Side-chain replacements in a minibinder for an OB domain protein

The target is a replication protein A OB domain-containing protein from Macrosiphini, possibly just one domain of it. Every structure and outcome here is a computed prediction, untested by experiment.

Target sequence: MEFEFIKLKNLADVNKDQTIDIIGIIKHIGKVQTSTTAKGAILKRKEIVIIDDTKSKISLILWDTPQIDNFEGTVNDSIILKNVQVFDYYGVKNLGHPSITLINSNIEEAKRLTQ

Starting binder: MTLEERADEVLQLISELSAEEKYDDEGKEELIEALKEFIEEREKAVEEGDEEKIEEFKKFAALLLQLYKKKFKDSPFGPEIKKEFEELLKKAVE

Predicted starting complex, target first:
Amino acid sequence: MEFEFIKLKNLADVNKDQTIDIIGIIKHIGKVQTSTTAKGAILKRKEIVIIDDTKSKISLILWDTPQIDNFEGTVNDSIILKNVQVFDYYGVKNLGHPSITLINSNIEEAKRLTQ
Amino acid sequence: MTLEERADEVLQLISELSAEEKYDDEGKEELIEALKEFIEEREKAVEEGDEEKIEEFKKFAALLLQLYKKKFKDSPFGPEIKKEFEELLKKAVE
Repeated sequence: MEFEFIKLKNLADVNKDQTIDIIGIIKHIGKVQTSTTAKGAILKRKEIVIIDDTKSKISLILWDTPQIDNFEGTVNDSIILKNVQVFDYYGVKNLGHPSITLINSNIEEAKRLTQ
Repeated sequence: MTLEERADEVLQLISELSAEEKYDDEGKEELIEALKEFIEEREKAVEEGDEEKIEEFKKFAALLLQLYKKKFKDSPFGPEIKKEFEELLKKAVE
């Protein structure tokens, strides 16, 4: 698996709706927020706040994934997002819909961030 | 209703309508009405000078847009509401 990480401070240079790879440290894990539609279907989301080595922060929003109920990370774990979408609407930036999420990966860059 | 509860109603309708196989006017009317109620809470916060609620509105508006863009990409509701939905939420950055 290959990565081309983009630093969080440089997200202004990323085109809207583009996918990127990012690596950082988990700073906050939000509670599960749930909604039940009129037809009884359940919509869930969770916010994960990530900081990288540029000291910039961003929120990842997870929607309706199995990881929401059993998120394997804890605060200060490293996190890698593969092909995550960048949402920048009207000055509010967040990340969503990663293809792969890795917690505490063994790659050298992740090990360096957790030292 | 709180701002969060208003946003939640819009999120619920986005999720529900995006799963429909066919467009209908009643579904569109429900979604747009819920969105207008959500935006009205911002207008109240501005009149009251409630800056914390205005910032909270921006956060929820970003969530609504993220879900809308994903769920309505291939939905029969997408083309019918695109202009209204996006124009109504442009106030999220004011």

The 94-residue binder rests mainly on the target's strands. Its helix 1 runs along target Ser35 to Leu43, helix 3 covers target Trp63, Phe87 and Tyr89, and helix 4 reaches target Tyr90. Each trial makes replacements in the parent sequence, the best binder so far, and is compared with it.

Trial 1. Q: Does changing phenylalanine 60 to tryptophan, glutamine 66 to lysine and valine 93 to leucine improve binding? Phe60 grazes target Arg45, Gln66 hydrogen-bonds to target Trp63 and Asn94, and Val93 touches target Tyr90. A: No, predicted binding is worse, and no reliable pose emerges. Losing the glutamine's bonds may contribute, but no replacement is isolated.

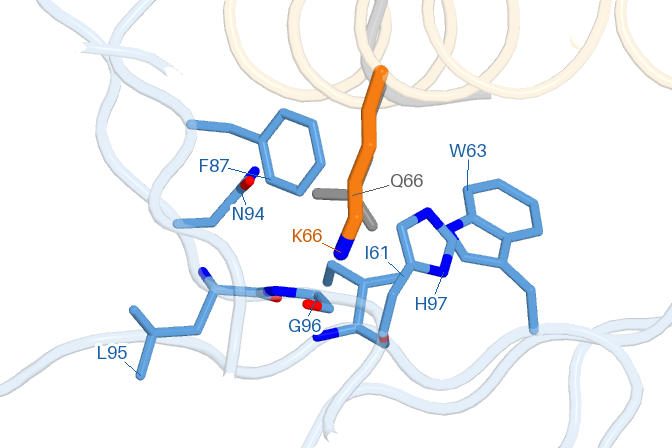
Glutamine 66 to lysine, overlaid on the parent's pose near target Trp63 and Asn94, with the old side chain gray, the new orange and target residues blue. The close-ups each come from a single predicted structure, whose polar contacts are dashed; some don't hold up in repeat predictions, and the text doesn't count them.

Trial 2. Q: Do glutamate 4 to serine and glutamine 66 to phenylalanine leave the target bound more firmly? Glu4 brushes target Gln33, and Gln66 lies against target Phe87 beside its bonding partners. A: No, less firmly in the prediction. The pose is again uncertain. A phenyl ring cannot supply the amide's hydrogen bonds, a plausible cause.

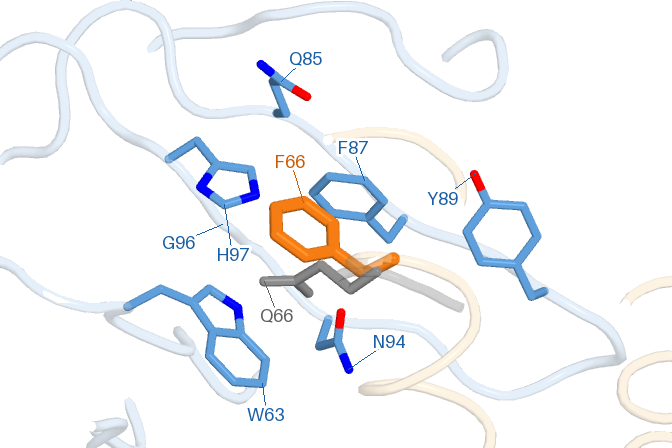
Glutamine 66 to phenylalanine, overlaid on the parent's pose near target Trp63, Phe87 and Asn94.

Trial 3. Q: Is the aspartate 8 to glutamate version a better binder? Asp8, on helix 1, hydrogen-bonds to target Ser35. A: Yes, it is predicted to be far better and becomes the parent sequence. Glu8 keeps that bond and adds a salt bridge to target Arg45. The extra methylene probably brings the charge within reach.

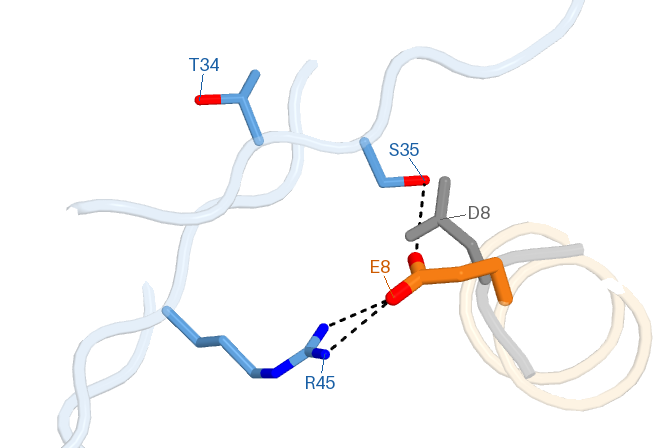
Aspartate 8 to glutamate, with target Ser35 and Arg45.

Trial 4. Q: Do leucine 65 to tryptophan and lysine 70 to leucine strengthen the hold? On helix 3, Leu65 touches target Tyr89 and Lys70 touches target His97. A: Yes, modelled binding strengthens, and both carry forward. Trp65 spans target Tyr89 and Tyr90 and hydrogen-bonds to the target's Asp88 backbone, while Leu70 meets target Phe87 and His97. Either or both may help by covering aromatic surface.

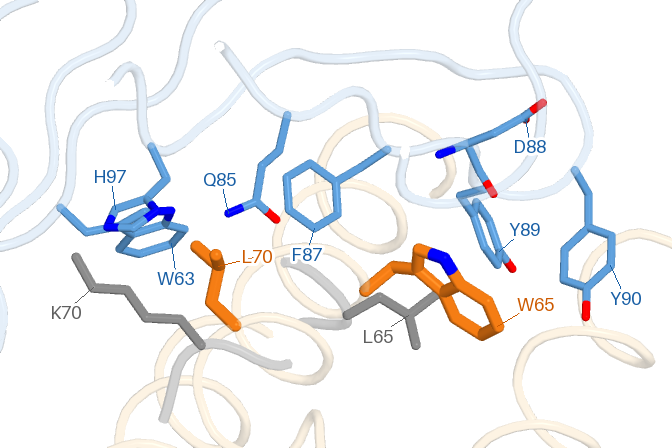
Leucine 65 to tryptophan and lysine 70 to leucine, with target Phe87, Tyr89, Tyr90 and His97.

Trial 5. Q: What happens with serine 15 to tyrosine? Ser15, on helix 1, rests against target Leu43. A: Predicted binding probably stays level, so the parent stands. Tyr15 additionally touches target Ala41 and hydrogen-bonds to target Asp64, with no evident gain.

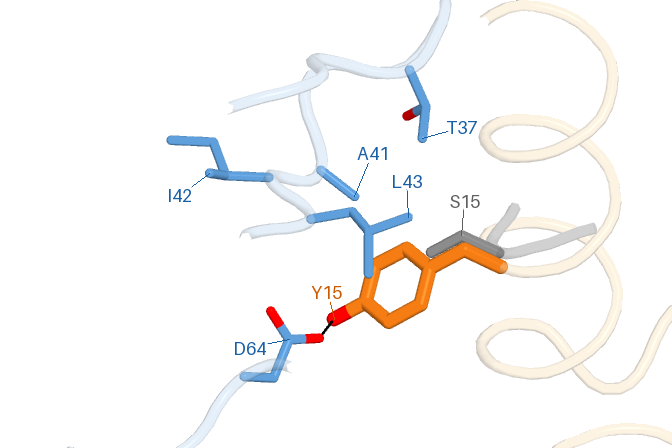
Serine 15 to tyrosine, with target Ala41, Leu43 and Asp64.

Trial 6. Q: Do leucine 11 to methionine and serine 15 to tyrosine weaken binding? Leu11 sits on target Trp63, and Ser15 on target Leu43. A: No, computed binding is about unchanged, and neither is kept. Met11 touches target Trp63 and Arg45, while Tyr15 meets target Ala41 and Leu43 without bonding to Asp64. Methionine seems an adequate hydrophobic substitute.

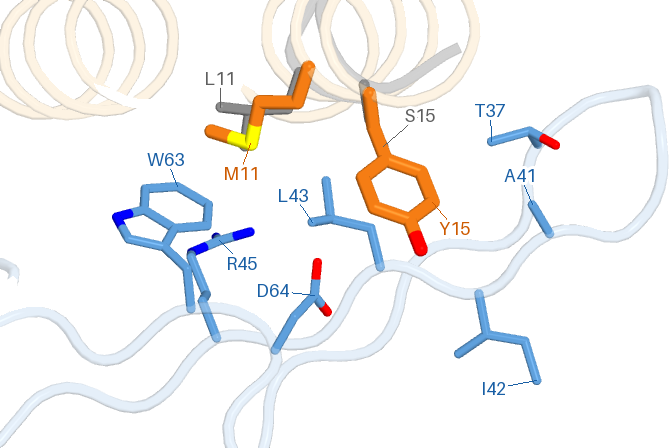
Leucine 11 to methionine and serine 15 to tyrosine, with target Leu43, Arg45 and Trp63.

Trial 7. Q: Does leucine 88 to valine improve binding? Leu88, on helix 4, has no lasting target contact. A: No, it is predicted to bind worse. Val88 also stays clear, and binder Lys69 gains a salt bridge to target Asp17. The contacts do not explain the loss; poorer packing within the binder might.

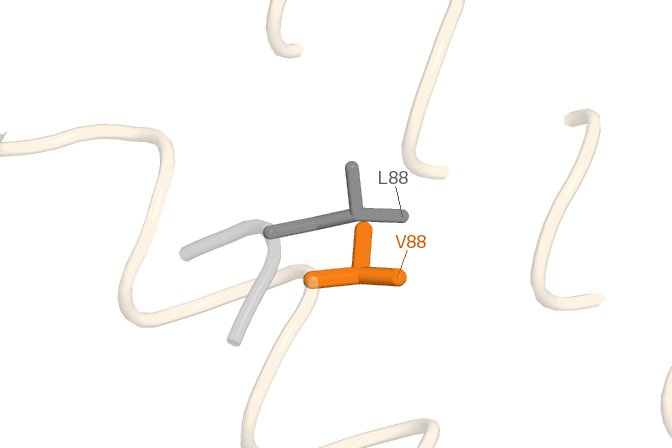
Leucine 88 to valine, with no target residue close enough to draw.

Trial 8. Q: Does glutamine 66 to lysine alone give a firmer hold? Gln66 now lies against target Ile61 and Phe87 and hydrogen-bonds to target Trp63, Asn94 and the Leu95 backbone. A: No, the predicted hold is far less firm, with no dependable pose. An amide both donates and accepts hydrogen bonds, whereas lysine only donates and would bring a charge into a sheltered site.

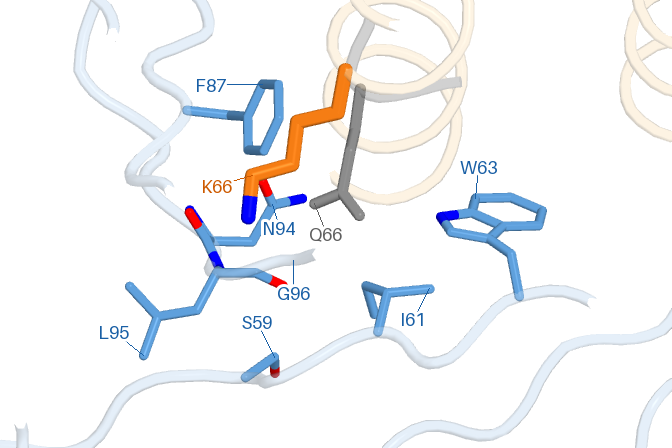
Glutamine 66 to lysine, overlaid on the parent's pose near target Trp63, Asn94 and Leu95.

Trial 9. Q: Is the leucine 89 to aspartate version a better binder? Leu89, on helix 4, leans on target Tyr89 and bonds to it through the backbone. A: No, it is predicted to be far poorer. Asp89 keeps these contacts and touches target Tyr90, but binder Gln66 loses its hydrogen bonds. A charge in place of leucine may shift how the binder sits.

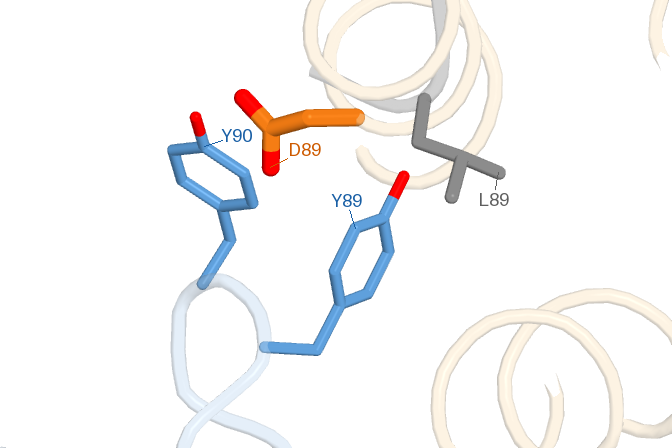
Leucine 89 to aspartate, with the old binder overlaid on the new pose beside target Tyr89 and Tyr90.

Trial 10. Q: Do glutamine 12 to alanine, serine 15 to tyrosine and alanine 19 to glutamine strengthen the hold? Gln12 touches target Thr36 and Thr37, Ser15 touches target Leu43, and Ala19 has no steady partner. A: Yes, predicted binding strengthens, and all three join the parent sequence. Ala12 touches target Thr37, Tyr15 adds a bond to target Asp64, Gln19 stays free, and binder Leu67 meets target Leu43. Tyrosine alone was neutral, so a companion replacement or the combination presumably matters.

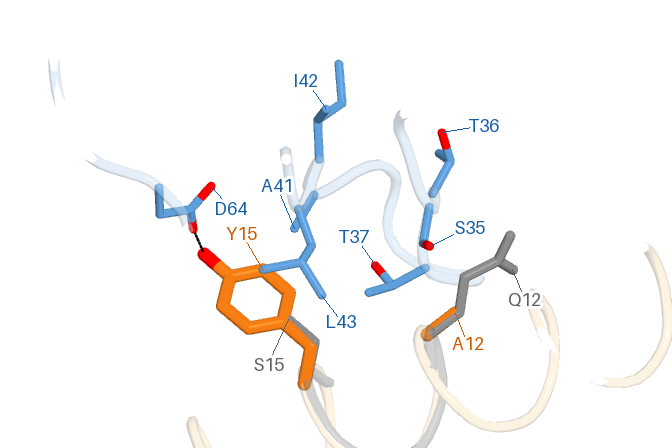
Glutamine 12 to alanine and serine 15 to tyrosine, with target Thr37, Leu43 and Asp64.

Trial 11. Q: What happens with lysine 69 to glutamate, leucine 70 to methionine and valine 93 to leucine? Lys69 and Leu70 touch target Phe87, Leu70 also meets target His97, and Val93 touches target Tyr89 and Tyr90. A: Modelled binding probably deteriorates. The packing persists, Met70 reaches target Trp63, and Glu69 forms a salt bridge with target Lys16. However, binder Lys73 now nears that same lysine, and repulsion may offset the gain.

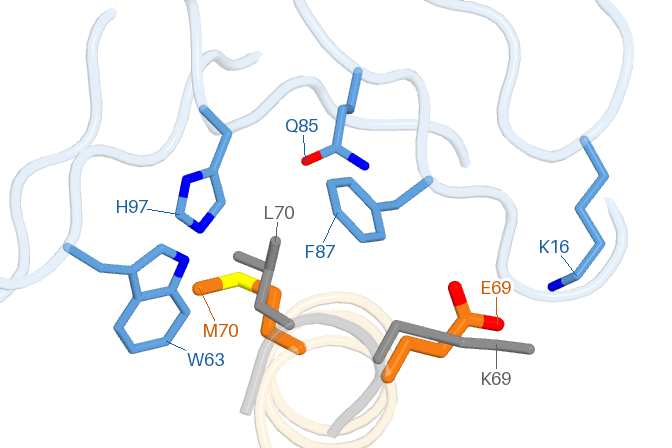
Lysine 69 to glutamate and leucine 70 to methionine, with target Lys16, Trp63 and Phe87.

Trial 12. Q: Does glutamine 66 to glutamate weaken binding? Gln66 still bonds to target Trp63, Asn94 and the Leu95 backbone. A: Yes, predicted binding is weaker. Glu66 keeps the bond to target Trp63 but loses the others. Its shape is similar, so the missing donor group and added charge are the likely causes.

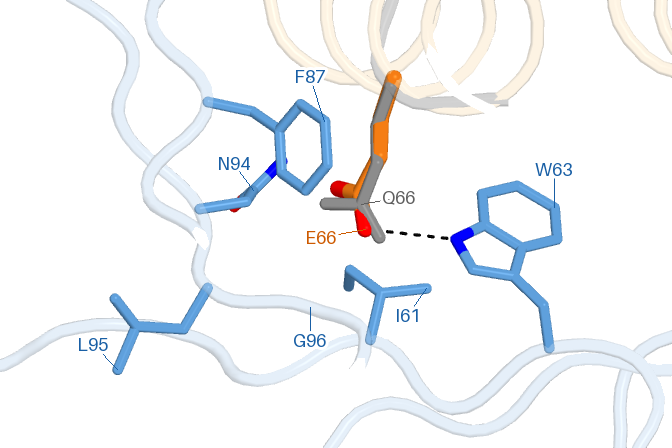
Glutamine 66 to glutamate, with target Trp63, Asn94 and Leu95.

Trial 13. Q: Do glutamate 4 to alanine and alanine 62 to glycine improve binding? Glu4 skims target Gln33, and Ala62, on helix 3, nestles against target Tyr89 and Val92. A: No, computed binding is far worse. Ala4 has no steady contact, and Gly62 trades the packing for a backbone bond to target Asn94. Glycine may leave a gap and loosen the helix, though its effect is not isolated.

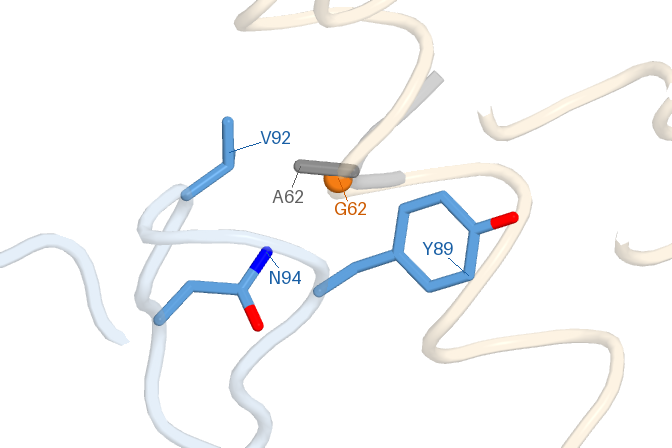
Alanine 62 to glycine, with target Tyr89, Val92 and Asn94.

Trial 14. Q: Do glutamate 29 to glutamine, lysine 58 to methionine and leucine 88 to valine give a firmer hold? Only Lys58 contacts the target, faintly, at Tyr89 and Val92. A: No, the predicted hold is less firm. Met58 settles against those residues, but binder Ala62 leaves target Tyr89 and binder Trp65 leaves target Tyr90. Val88, unfavorable alone, may be responsible.

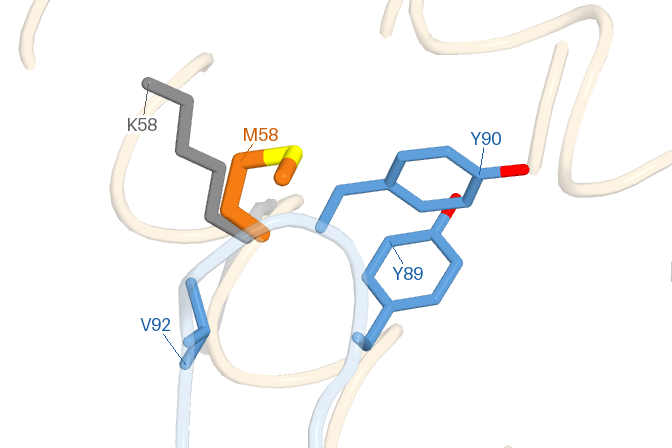
Lysine 58 to methionine, with target Tyr89, Tyr90 and Val92.

Trial 15. Q: Is the version with tryptophan 65 to tyrosine and lysine 82 to glutamate a better binder? Trp65 covers target Tyr89 and Tyr90, while Lys82 has no steady partner. A: No, it is predicted to be poorer. Tyr65 reaches only target Tyr89, suggesting that the larger ring matters, although Glu82 could act indirectly.

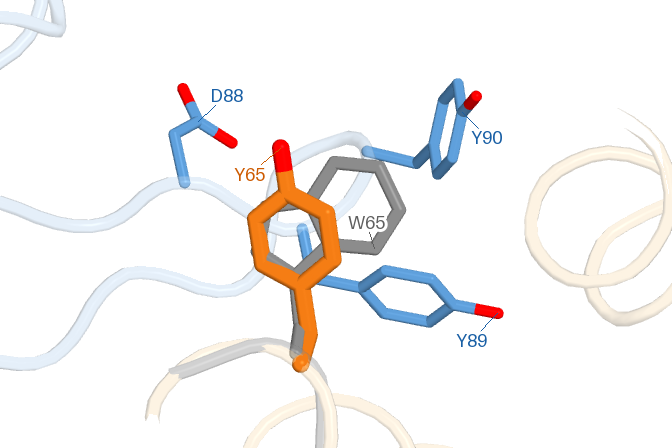
Tryptophan 65 to tyrosine, with target Asp88, Tyr89 and Tyr90.

Trial 16. Q: Does tyrosine 15 to isoleucine strengthen the hold? Tyr15 touches target Leu43 and bonds to target Asp64. A: No, modelled binding gets far weaker. Ile15 keeps only target Leu43, and binder Trp65 and Leu67 lose some packing. Serine matched tyrosine in an earlier parent without that bond, so isoleucine's branched shape may also fit badly.

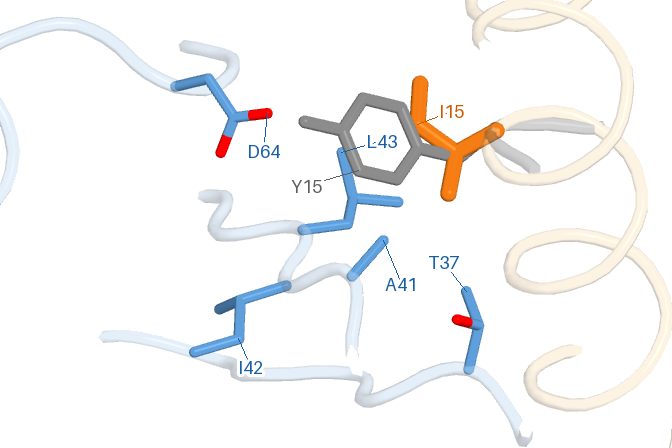
Tyrosine 15 to isoleucine, with target Leu43 and Asp64.

Trial 17. Q: What happens with lysine 59 to asparagine and leucine 89 to threonine? Lys59 grazes target Glu47, and Leu89 lies on target Tyr89. A: Predicted binding probably deteriorates. Asn59 brushes target Val92. Thr89 adds a hydrogen bond to target Tyr89 and touches Tyr90, but binder Trp65, Lys90 and Val93 lose packing on these rings. A small polar residue may support this patch poorly.

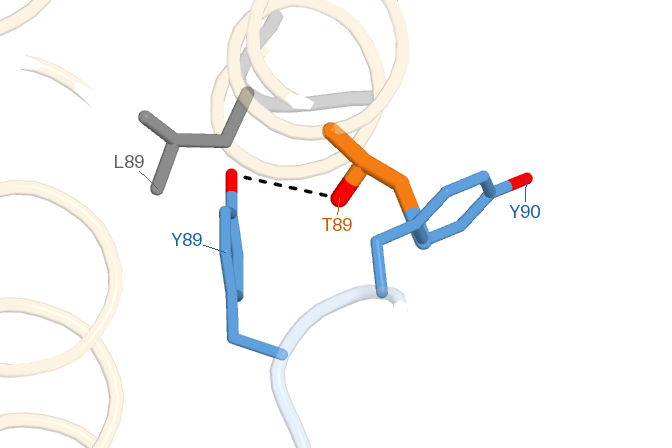
Leucine 89 to threonine, with the old binder overlaid on the new pose beside target Tyr89 and Tyr90.

Trial 18. Q: Do glutamate 16 to glutamine, leucine 70 to tyrosine and leucine 89 to aspartate weaken binding? The old residues touch target Thr37, Phe87 with His97, and Tyr89, respectively. A: Yes, predicted binding is far weaker. Gln16, Tyr70 and Asp89 bond to target Thr37, Gln85 and Tyr90, respectively, but binder positions 61, 62 and 89 lose target Tyr89. Asp89, very costly alone, is the chief suspect.

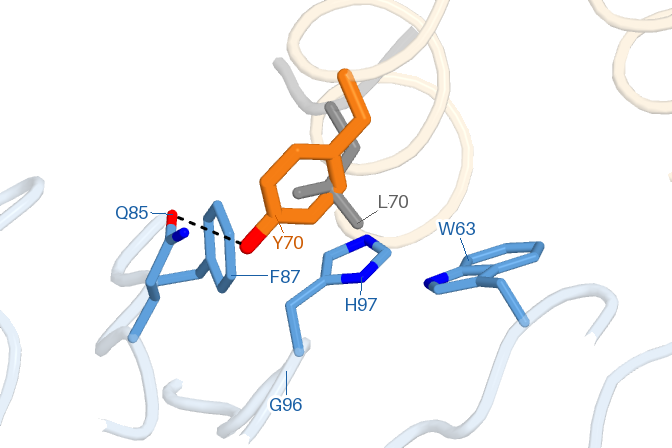
Leucine 70 to tyrosine, with target Gln85, Phe87 and His97.

The best design overall comes from trial 10 and carries Glu8, Ala12, Tyr15, Gln19, Trp65 and Leu70. It is predicted to bind far better than the start, with a confidently modelled interface.

Final binder: MTLEERAEEVLALIYELSQEEKYDDEGKEELIEALKEFIEEREKAVEEGDEEKIEEFKKFAALLWQLYKLKFKDSPFGPEIKKEFEELLKKAVE

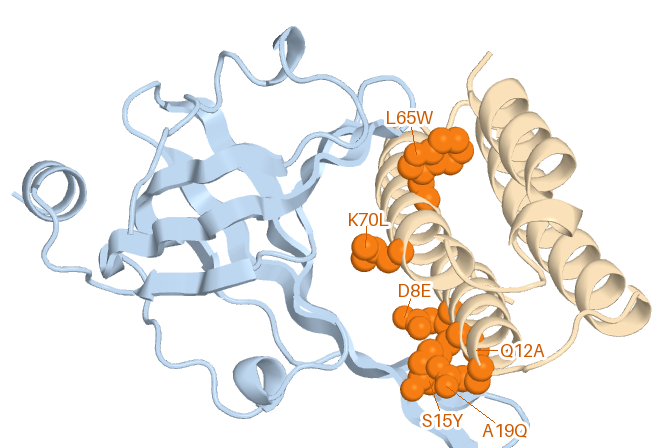
The final complex, with the target pale blue, the binder pale orange and side chains that differ from the start as orange spheres.

The predictions favor a neutral amide at binder position 66, bonding to target Trp63, Asn94 and the Leu95 backbone, with leucines 11, 63 and 67 around target Trp63. On helix 1 they favor glutamate at 8, long enough to reach target Arg45, and tyrosine at 15 alongside Ala12 and Gln19. The target's aromatic patch appears to want nonpolar cover: Ala62, Trp65, Leu89 and Val93 around its Tyr89 and Tyr90, and Leu70 against its Phe87 and His97.

They disfavor charge at binder positions 66 and 89, isoleucine at 15 and valine at 88. Phenylalanine at 66, glycine at 62, tyrosine at 65 and threonine at 89 are also suspect, though tried only in combinations. New hydrogen bonds seem a poor trade when they cost packing on the target's tyrosines.